# Editing a minibinder against a DUF1508 domain-containing protein

The target is a DUF1508 domain-containing protein from Actinomycetes.

Target sequence: MSVQVSCSGMIDPVDAINKSNVQSAVVEGRTLELRQGDVGGVQHAWARLSDAHDGDVVWLEISGDGGKTWIKCDRRTIRAGRRNYTDAQRTVNDAQVCMRAVAQLGDSRYQTAAWC

Starting binder: QLYVRKYEVDEKNGIYAFVDEKGNLHIYIRDGFSATFAKGIEVRVDFDKDRVRIYDLRNDKLIFSAEVKQ

Modelled complex:
Amino acid sequence: MSVQVSCSGMIDPVDAINKSNVQSAVVEGRTLELRQGDVGGVQHAWARLSDAHDGDVVWLEISGDGGKTWIKCDRRTIRAGRRNYTDAQRTVNDAQVCMRAVAQLGDSRYQTAAWC
Amino acid sequence: QLYVRKYEVDEKNGIYAFVDEKGNLHIYIRDGFSATFAKGIEVRVDFDKDRVRIYDLRNDKLIFSAEVKQ
């Protein structure tokens, strides 16, 4: 059994509070982060790529089947002076709904562990 | 340490690696961390207690590091 997931309704987490990393990895000198925080009193998660270089790509992936399959949300190419993080999606208190942060650095791709 | 050039498994530490049809190296670590490296990259994987590190064998640079939780 699975839960329907989508990229709809994602919002900029710029004003999120109580933020923290729930998963992270250092990848080719960048820090790939799965972030969580509260926006309007509702927990959200998003991907961030700290210490990114121009041309790096970051996105959030969401699963409704416990990490078996993933949809790709809010894929962003990093540019100087622009944000290094994705829009955020509401978390769901359901073990079938998982999120992870993903980065593409040149021809190599890196993923955090899933957070369910 | 696990030196990965083709297909390798470290059951003790939950590390699985293979080279796909296009020559890209896939590494999967328990808890769900993973990496896919471009064709021609060879690595060594060092698992110390609760941290995994992956080094590019060509230049000895650290290219992946994460805390692996139980």

All structures here are computed, so every effect on binding is a prediction, not a measurement.

1. The first candidate makes Phe33Ala/Ala35Phe in the binder's fifth strand, and the modelled interface deteriorates sharply. In the starting design, Phe33 rests against target Ser24, Ala25, Thr112 and Ala113, while Ala35 meets target Tyr110. With the side chains swapped, the binder has no reliable placement, suggesting that the ring cannot simply move along the strand.

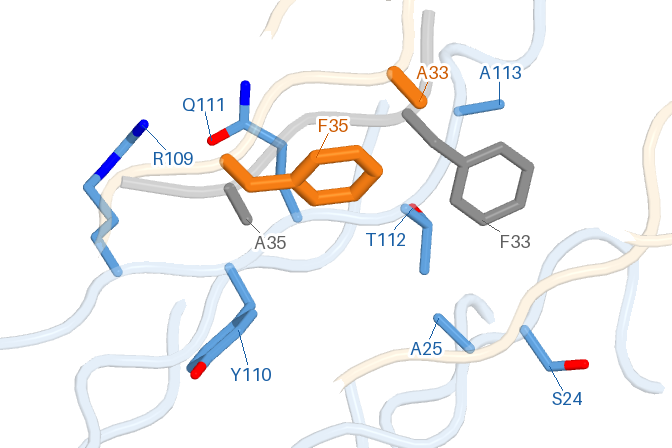
Phe33Ala/Ala35Phe near target Ala25 and Tyr110, with old side chains gray, new ones orange and target residues blue. These views use one predicted model apiece and draw its polar contacts as dashes; the text goes by what most predictions agree on, which may be fewer bonds.

2. With Asp31Gly/Thr36Ile, predicted affinity is higher, and this becomes the running best. Binder loop position 31 only grazes the target before and after. Ile36 keeps threonine's backbone hydrogen bond to target Arg109 and adds packing against it. Isoleucine plausibly suits arginine's hydrocarbon stem, though either edit could supply the gain.

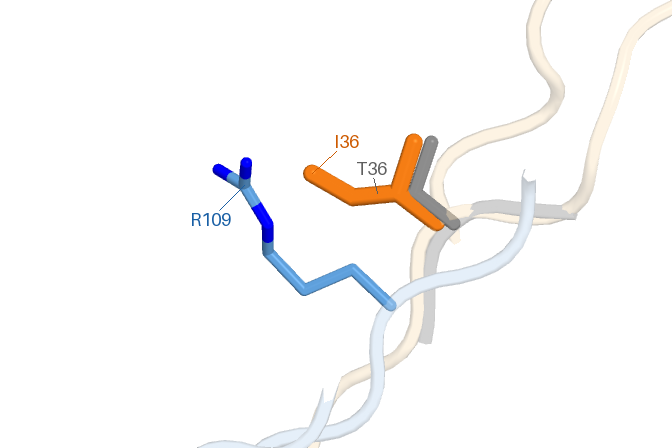
Thr36Ile beside target Arg109.

3. Ile36Tyr/Phe64Val is predicted to bind far more weakly than the running best. Tyr36 preserves the contacts with target Arg109. In the binder's eighth strand, Phe64 covers target Ala25, Val27 and Tyr110, whereas valine reaches only Tyr110. Binder Phe33 trades three contacts for target Val27 and Gln111, perhaps shifting toward the vacated space.

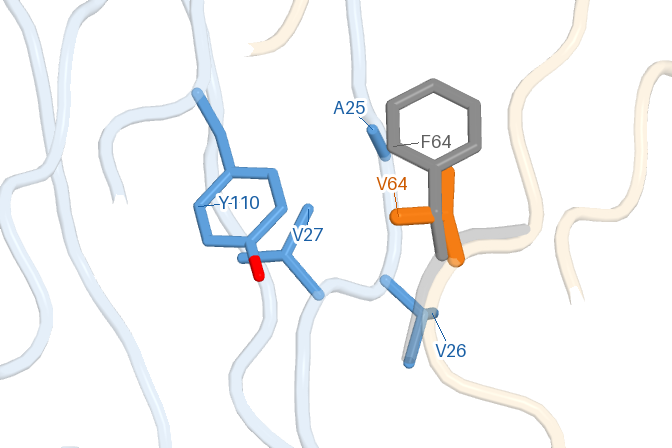
Phe64Val with target Ala25, Val27 and Tyr110.

4. Phe33Tyr/Phe64Leu gives much lower predicted affinity. Tyr33 retains the ring's packing and adds a hydrogen bond to the backbone of target Ser24. Leu64, however, misses target Ala25, and binder Ala38 loses its hydrogen bond to target Ser108. One new polar contact does not guarantee a better interface overall.

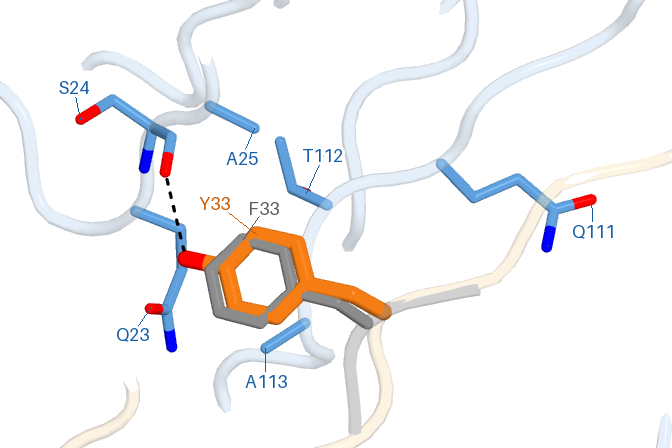
Phe33Tyr among target Ser24, Ala25, Thr112 and Ala113.

5. Under Ala35His/Phe37Met, the modelled interface deteriorates severely. Both original side chains lie against target Tyr110, and the candidate finds no dependable binding position. Polar histidine may fit poorly there, or flexible methionine may replace the ring badly; the pair leaves this open.

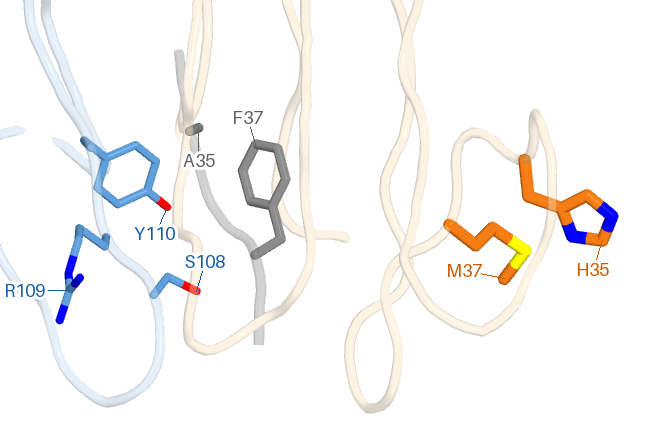
Ala35His/Phe37Met overlaid on the earlier pose, beside target Ser108, Arg109 and Tyr110.

6. Phe33Gln alone makes predicted affinity far lower. Where phenylalanine bridges target Ser24 and Ala25 to Thr112 and Ala113, glutamine yields no convincing complex. This single edit shows that binder position 33 matters, probably because a polar amide cannot replace a broad hydrophobic face.

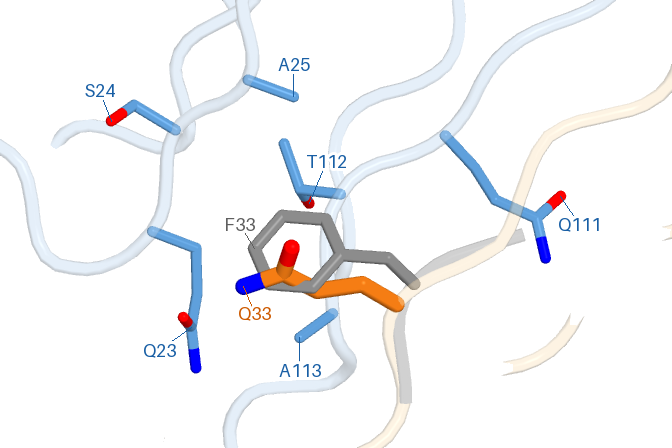
Phe33Gln facing target Ser24, Ala25, Thr112 and Ala113.

7. The Ile36Trp/Ser65Ala candidate is predicted to bind more weakly. Tryptophan still contacts target Arg109, and Ala65 keeps serine's backbone hydrogen bond to target Val26. The bond between binder Ala38 and target Ser108 disappears, which may contribute, but the edited residues' own contacts do not explain the decline.

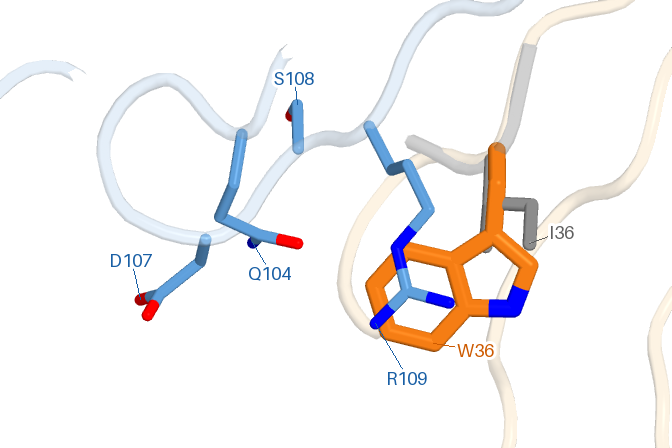
Ile36Trp near target Gln104, Ser108 and Arg109.

8. With Phe33Leu, the modelled interface deteriorates greatly. Of phenylalanine's four target partners, leucine keeps only Ala113, and a new hydrogen bond from binder Lys69 to the backbone of target Val22 does not compensate. Hydrophobicity alone seems insufficient without the ring's reach and flat shape.

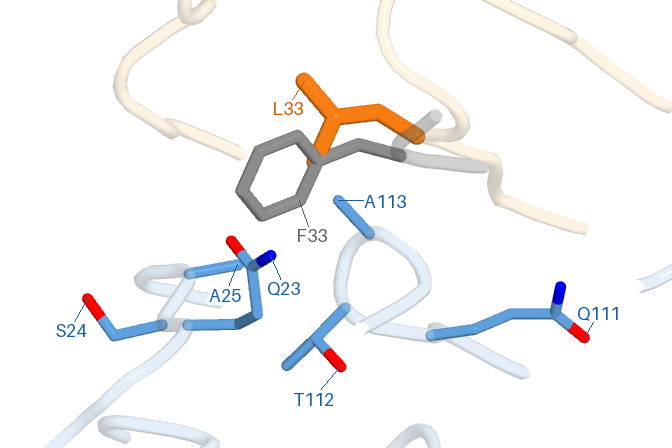
Phe33Leu with target Ser24, Ala25, Thr112 and Ala113.

9. Phe37Pro/Ala66Leu leaves predicted affinity much lower. The original residues touch target Tyr110 and Ala25, respectively, but the edited binder cannot be placed with confidence. Proline lacks a backbone NH and may distort the strand, while leucine may crowd a space that fits alanine.

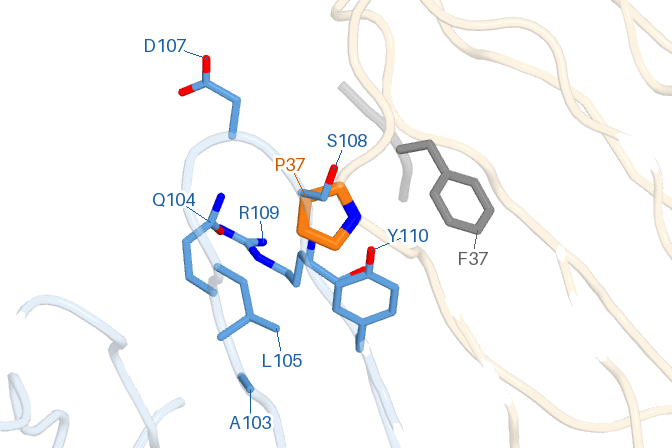
Phe37Pro superimposed on the earlier pose, near target Ser108, Arg109 and Tyr110.

10. Gly32Phe/Phe33Leu is expected to bind far more weakly. Binder Gly32 only brushes target Thr112, Ala113 and Ala114, and no trustworthy complex emerges after the edits. Leucine at 33 is already costly alone, and a ring next door fails to rescue it.

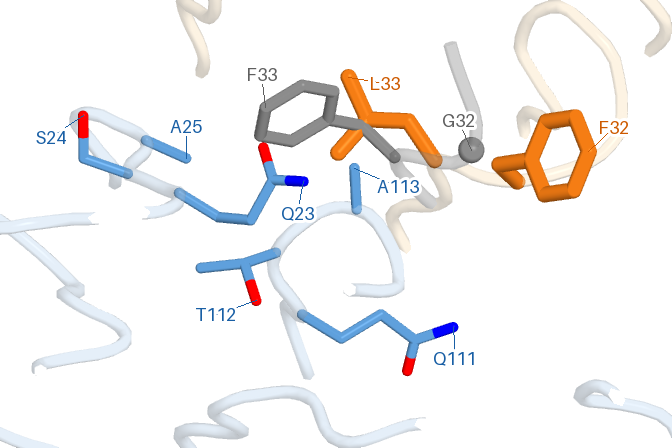
Gly32Phe/Phe33Leu beside target Ser24, Thr112 and Ala113.

11. For Phe33Tyr/Ser34Arg, the modelled interface deteriorates drastically. Binder Ser34 normally hydrogen-bonds to target Gln111, beside the patch under Phe33, but this candidate has no settled placement. Tyrosine's hydroxyl or arginine's bulk and charge could be responsible, as neither edit is tested alone.

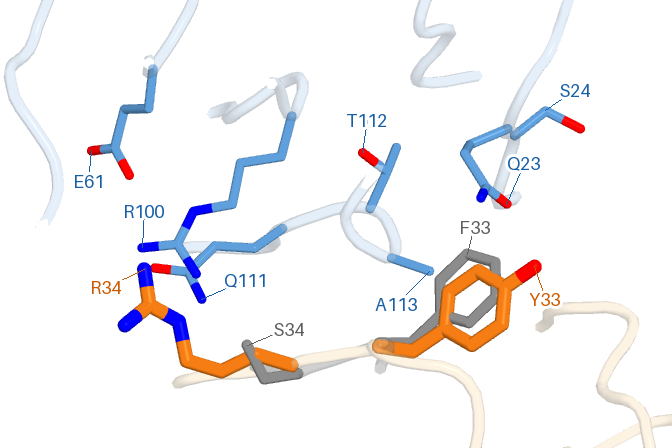
Phe33Tyr/Ser34Arg overlaid on the earlier pose, with target Ser24, Arg100 and Gln111.

12. Ile63Leu, in the binder's eighth strand, is predicted to bind more tightly and joins the running best. Leucine keeps the backbone hydrogen bond to target Glu28 but loses isoleucine's packing against it. These contacts do not explain the gain.

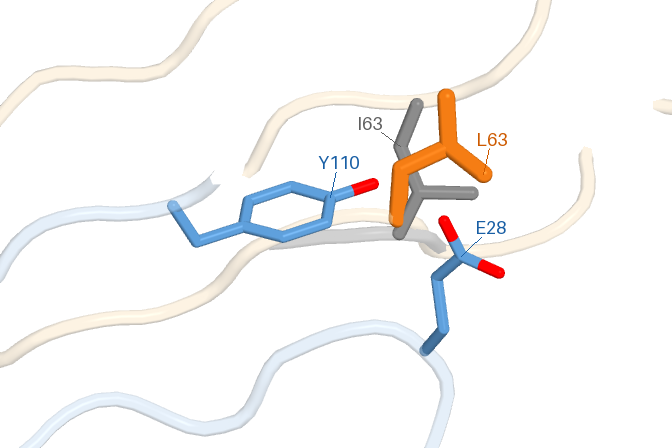
Ile63Leu near target Glu28 and Tyr110.

13. Ser34Ile leaves predicted affinity essentially unchanged, so serine stays. The backbone pairing with target Gln111 persists, while packing against that residue replaces serine's additional hydrogen bond. The two interactions may be worth about the same here.

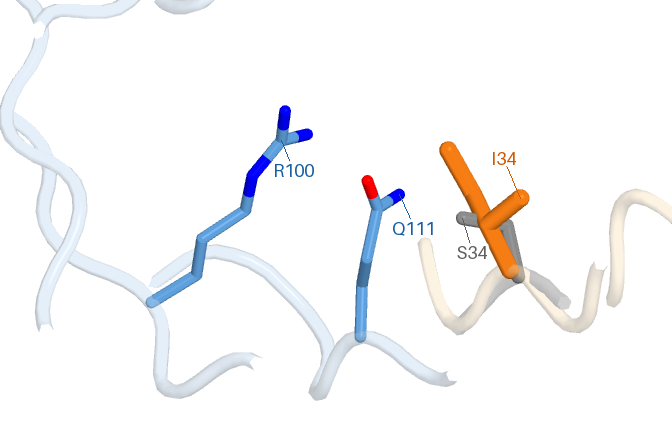
Ser34Ile beside target Arg100 and Gln111.

14. With Phe33Trp/Phe64Val, predicted affinity is lower. Trp33 gains a hydrogen bond to the backbone of target Gln111, yet of phenylalanine's packing partners it retains only Thr112. Val64 touches target Val27 and Tyr110. Neither new side chain covers target Ala25, a plausible source of the loss.

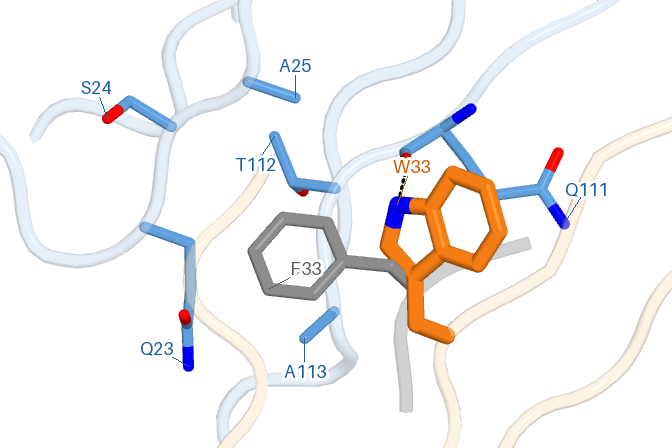
Phe33Trp among target Ala25, Gln111 and Thr112.

15. Ala35Leu/Phe37Leu improves the modelled interface, and both edits enter the running best. Each position still meets target Tyr110, so two medium hydrophobic side chains may fit that ring better than one small and one large. Elsewhere, binder Ser34 gains another hydrogen bond to target Gln111, and binder Lys61 forms a salt bridge with target Glu28. The credit belongs to the pair.

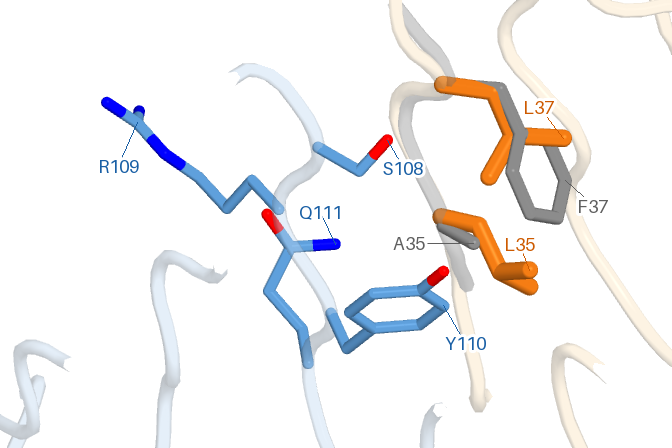
Ala35Leu/Phe37Leu alongside target Tyr110 and Gln111.

16. Phe64Arg/Ala66His is predicted to bind much more weakly. Both original residues contact target Ala25, with Phe64 also covering target Val27 and Tyr110. The candidate lacks a credible bound arrangement, probably because charged or polar groups are costly to bury on this largely nonpolar patch.

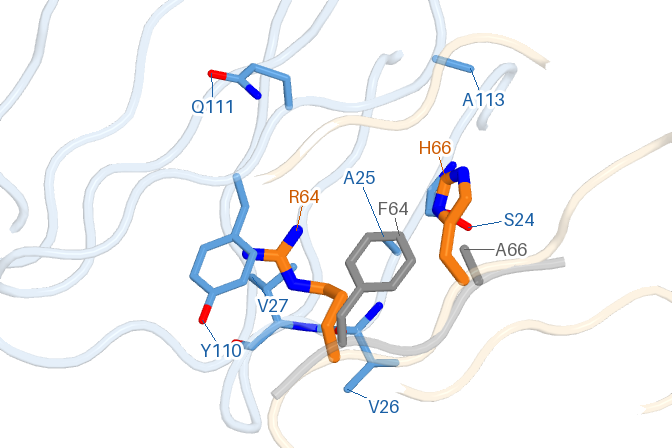
Phe64Arg/Ala66His laid over the earlier pose, with target Ala25, Val27 and Tyr110.

17. After Leu37Tyr, predicted affinity is far lower. The side chain leaves target Tyr110 for Arg109, binder Ser34 and Ala38 each lose a hydrogen bond, and binder Phe33 loses target Ser24. Since phenylalanine is accommodated here earlier, the trouble may be the hydroxyl, or a ring crowded by binder Leu35.

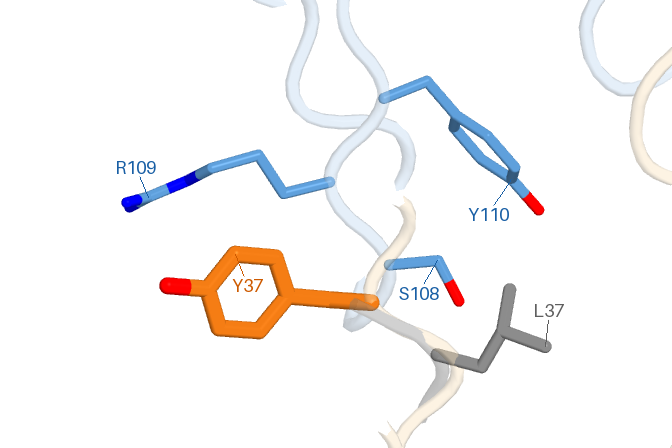
Leu37Tyr near target Ser108, Arg109 and Tyr110.

18. Asp46Glu/Ser65Glu makes no appreciable difference to predicted affinity and is not kept. Position 46, in the binder's sixth strand, has no lasting target contact in either form. Glu65 preserves the hydrogen bond to target Val26, a backbone interaction that does not require serine's side chain.

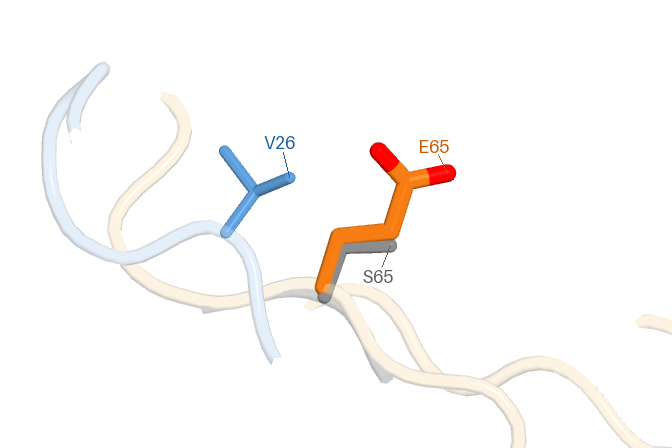
Ser65Glu beside target Val26.

The best design overall is candidate 15, which carries Asp31Gly/Ala35Leu/Thr36Ile/Phe37Leu/Ile63Leu. Its interface is modelled with confidence, and it is predicted to bind far more tightly than the start.

Final binder: QLYVRKYEVDEKNGIYAFVDEKGNLHIYIRGGFSLILAKGIEVRVDFDKDRVRIYDLRNDKLLFSAEVKQ

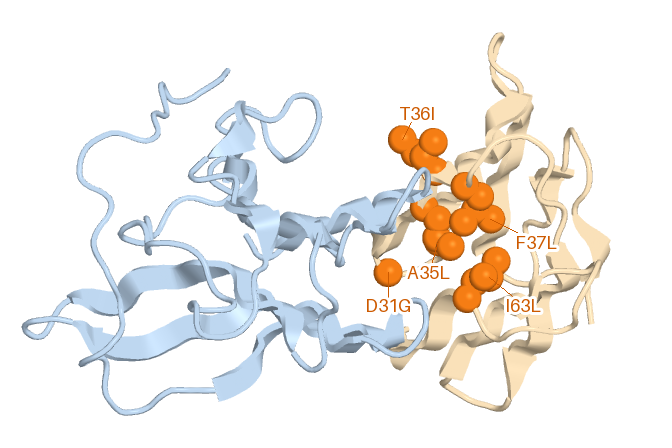
The final complex, with the target pale blue, the binder pale orange and side chains that differ from the start as orange spheres.

The predictions favor a binder that pairs two strands with the target through backbone hydrogen bonds: binder positions 34 and 36 with target Gln111 and Arg109, and 63 and 65 with target Glu28 and Val26. They favor phenylalanine at binder position 33, spanning target Ser24, Ala25, Thr112 and Ala113, and at 64, covering target Ala25, Val27 and Tyr110, although 64 is only ever edited with another position. Leucines at 35 and 37 together suit target Tyr110. Binder Leu63 and Ile36, the latter introduced with Gly31, are also favored, while Ala66 supplies a small side chain against target Ala25. Binder positions 34 and 65 allow some variety.

The clearest things to avoid in the binder are a smaller or polar replacement for Phe33 and tyrosine at 37. Paired edits also argue, less firmly, against shrinking or charging position 64, enlarging 66, placing rings at 35 or 36, and putting proline at 37.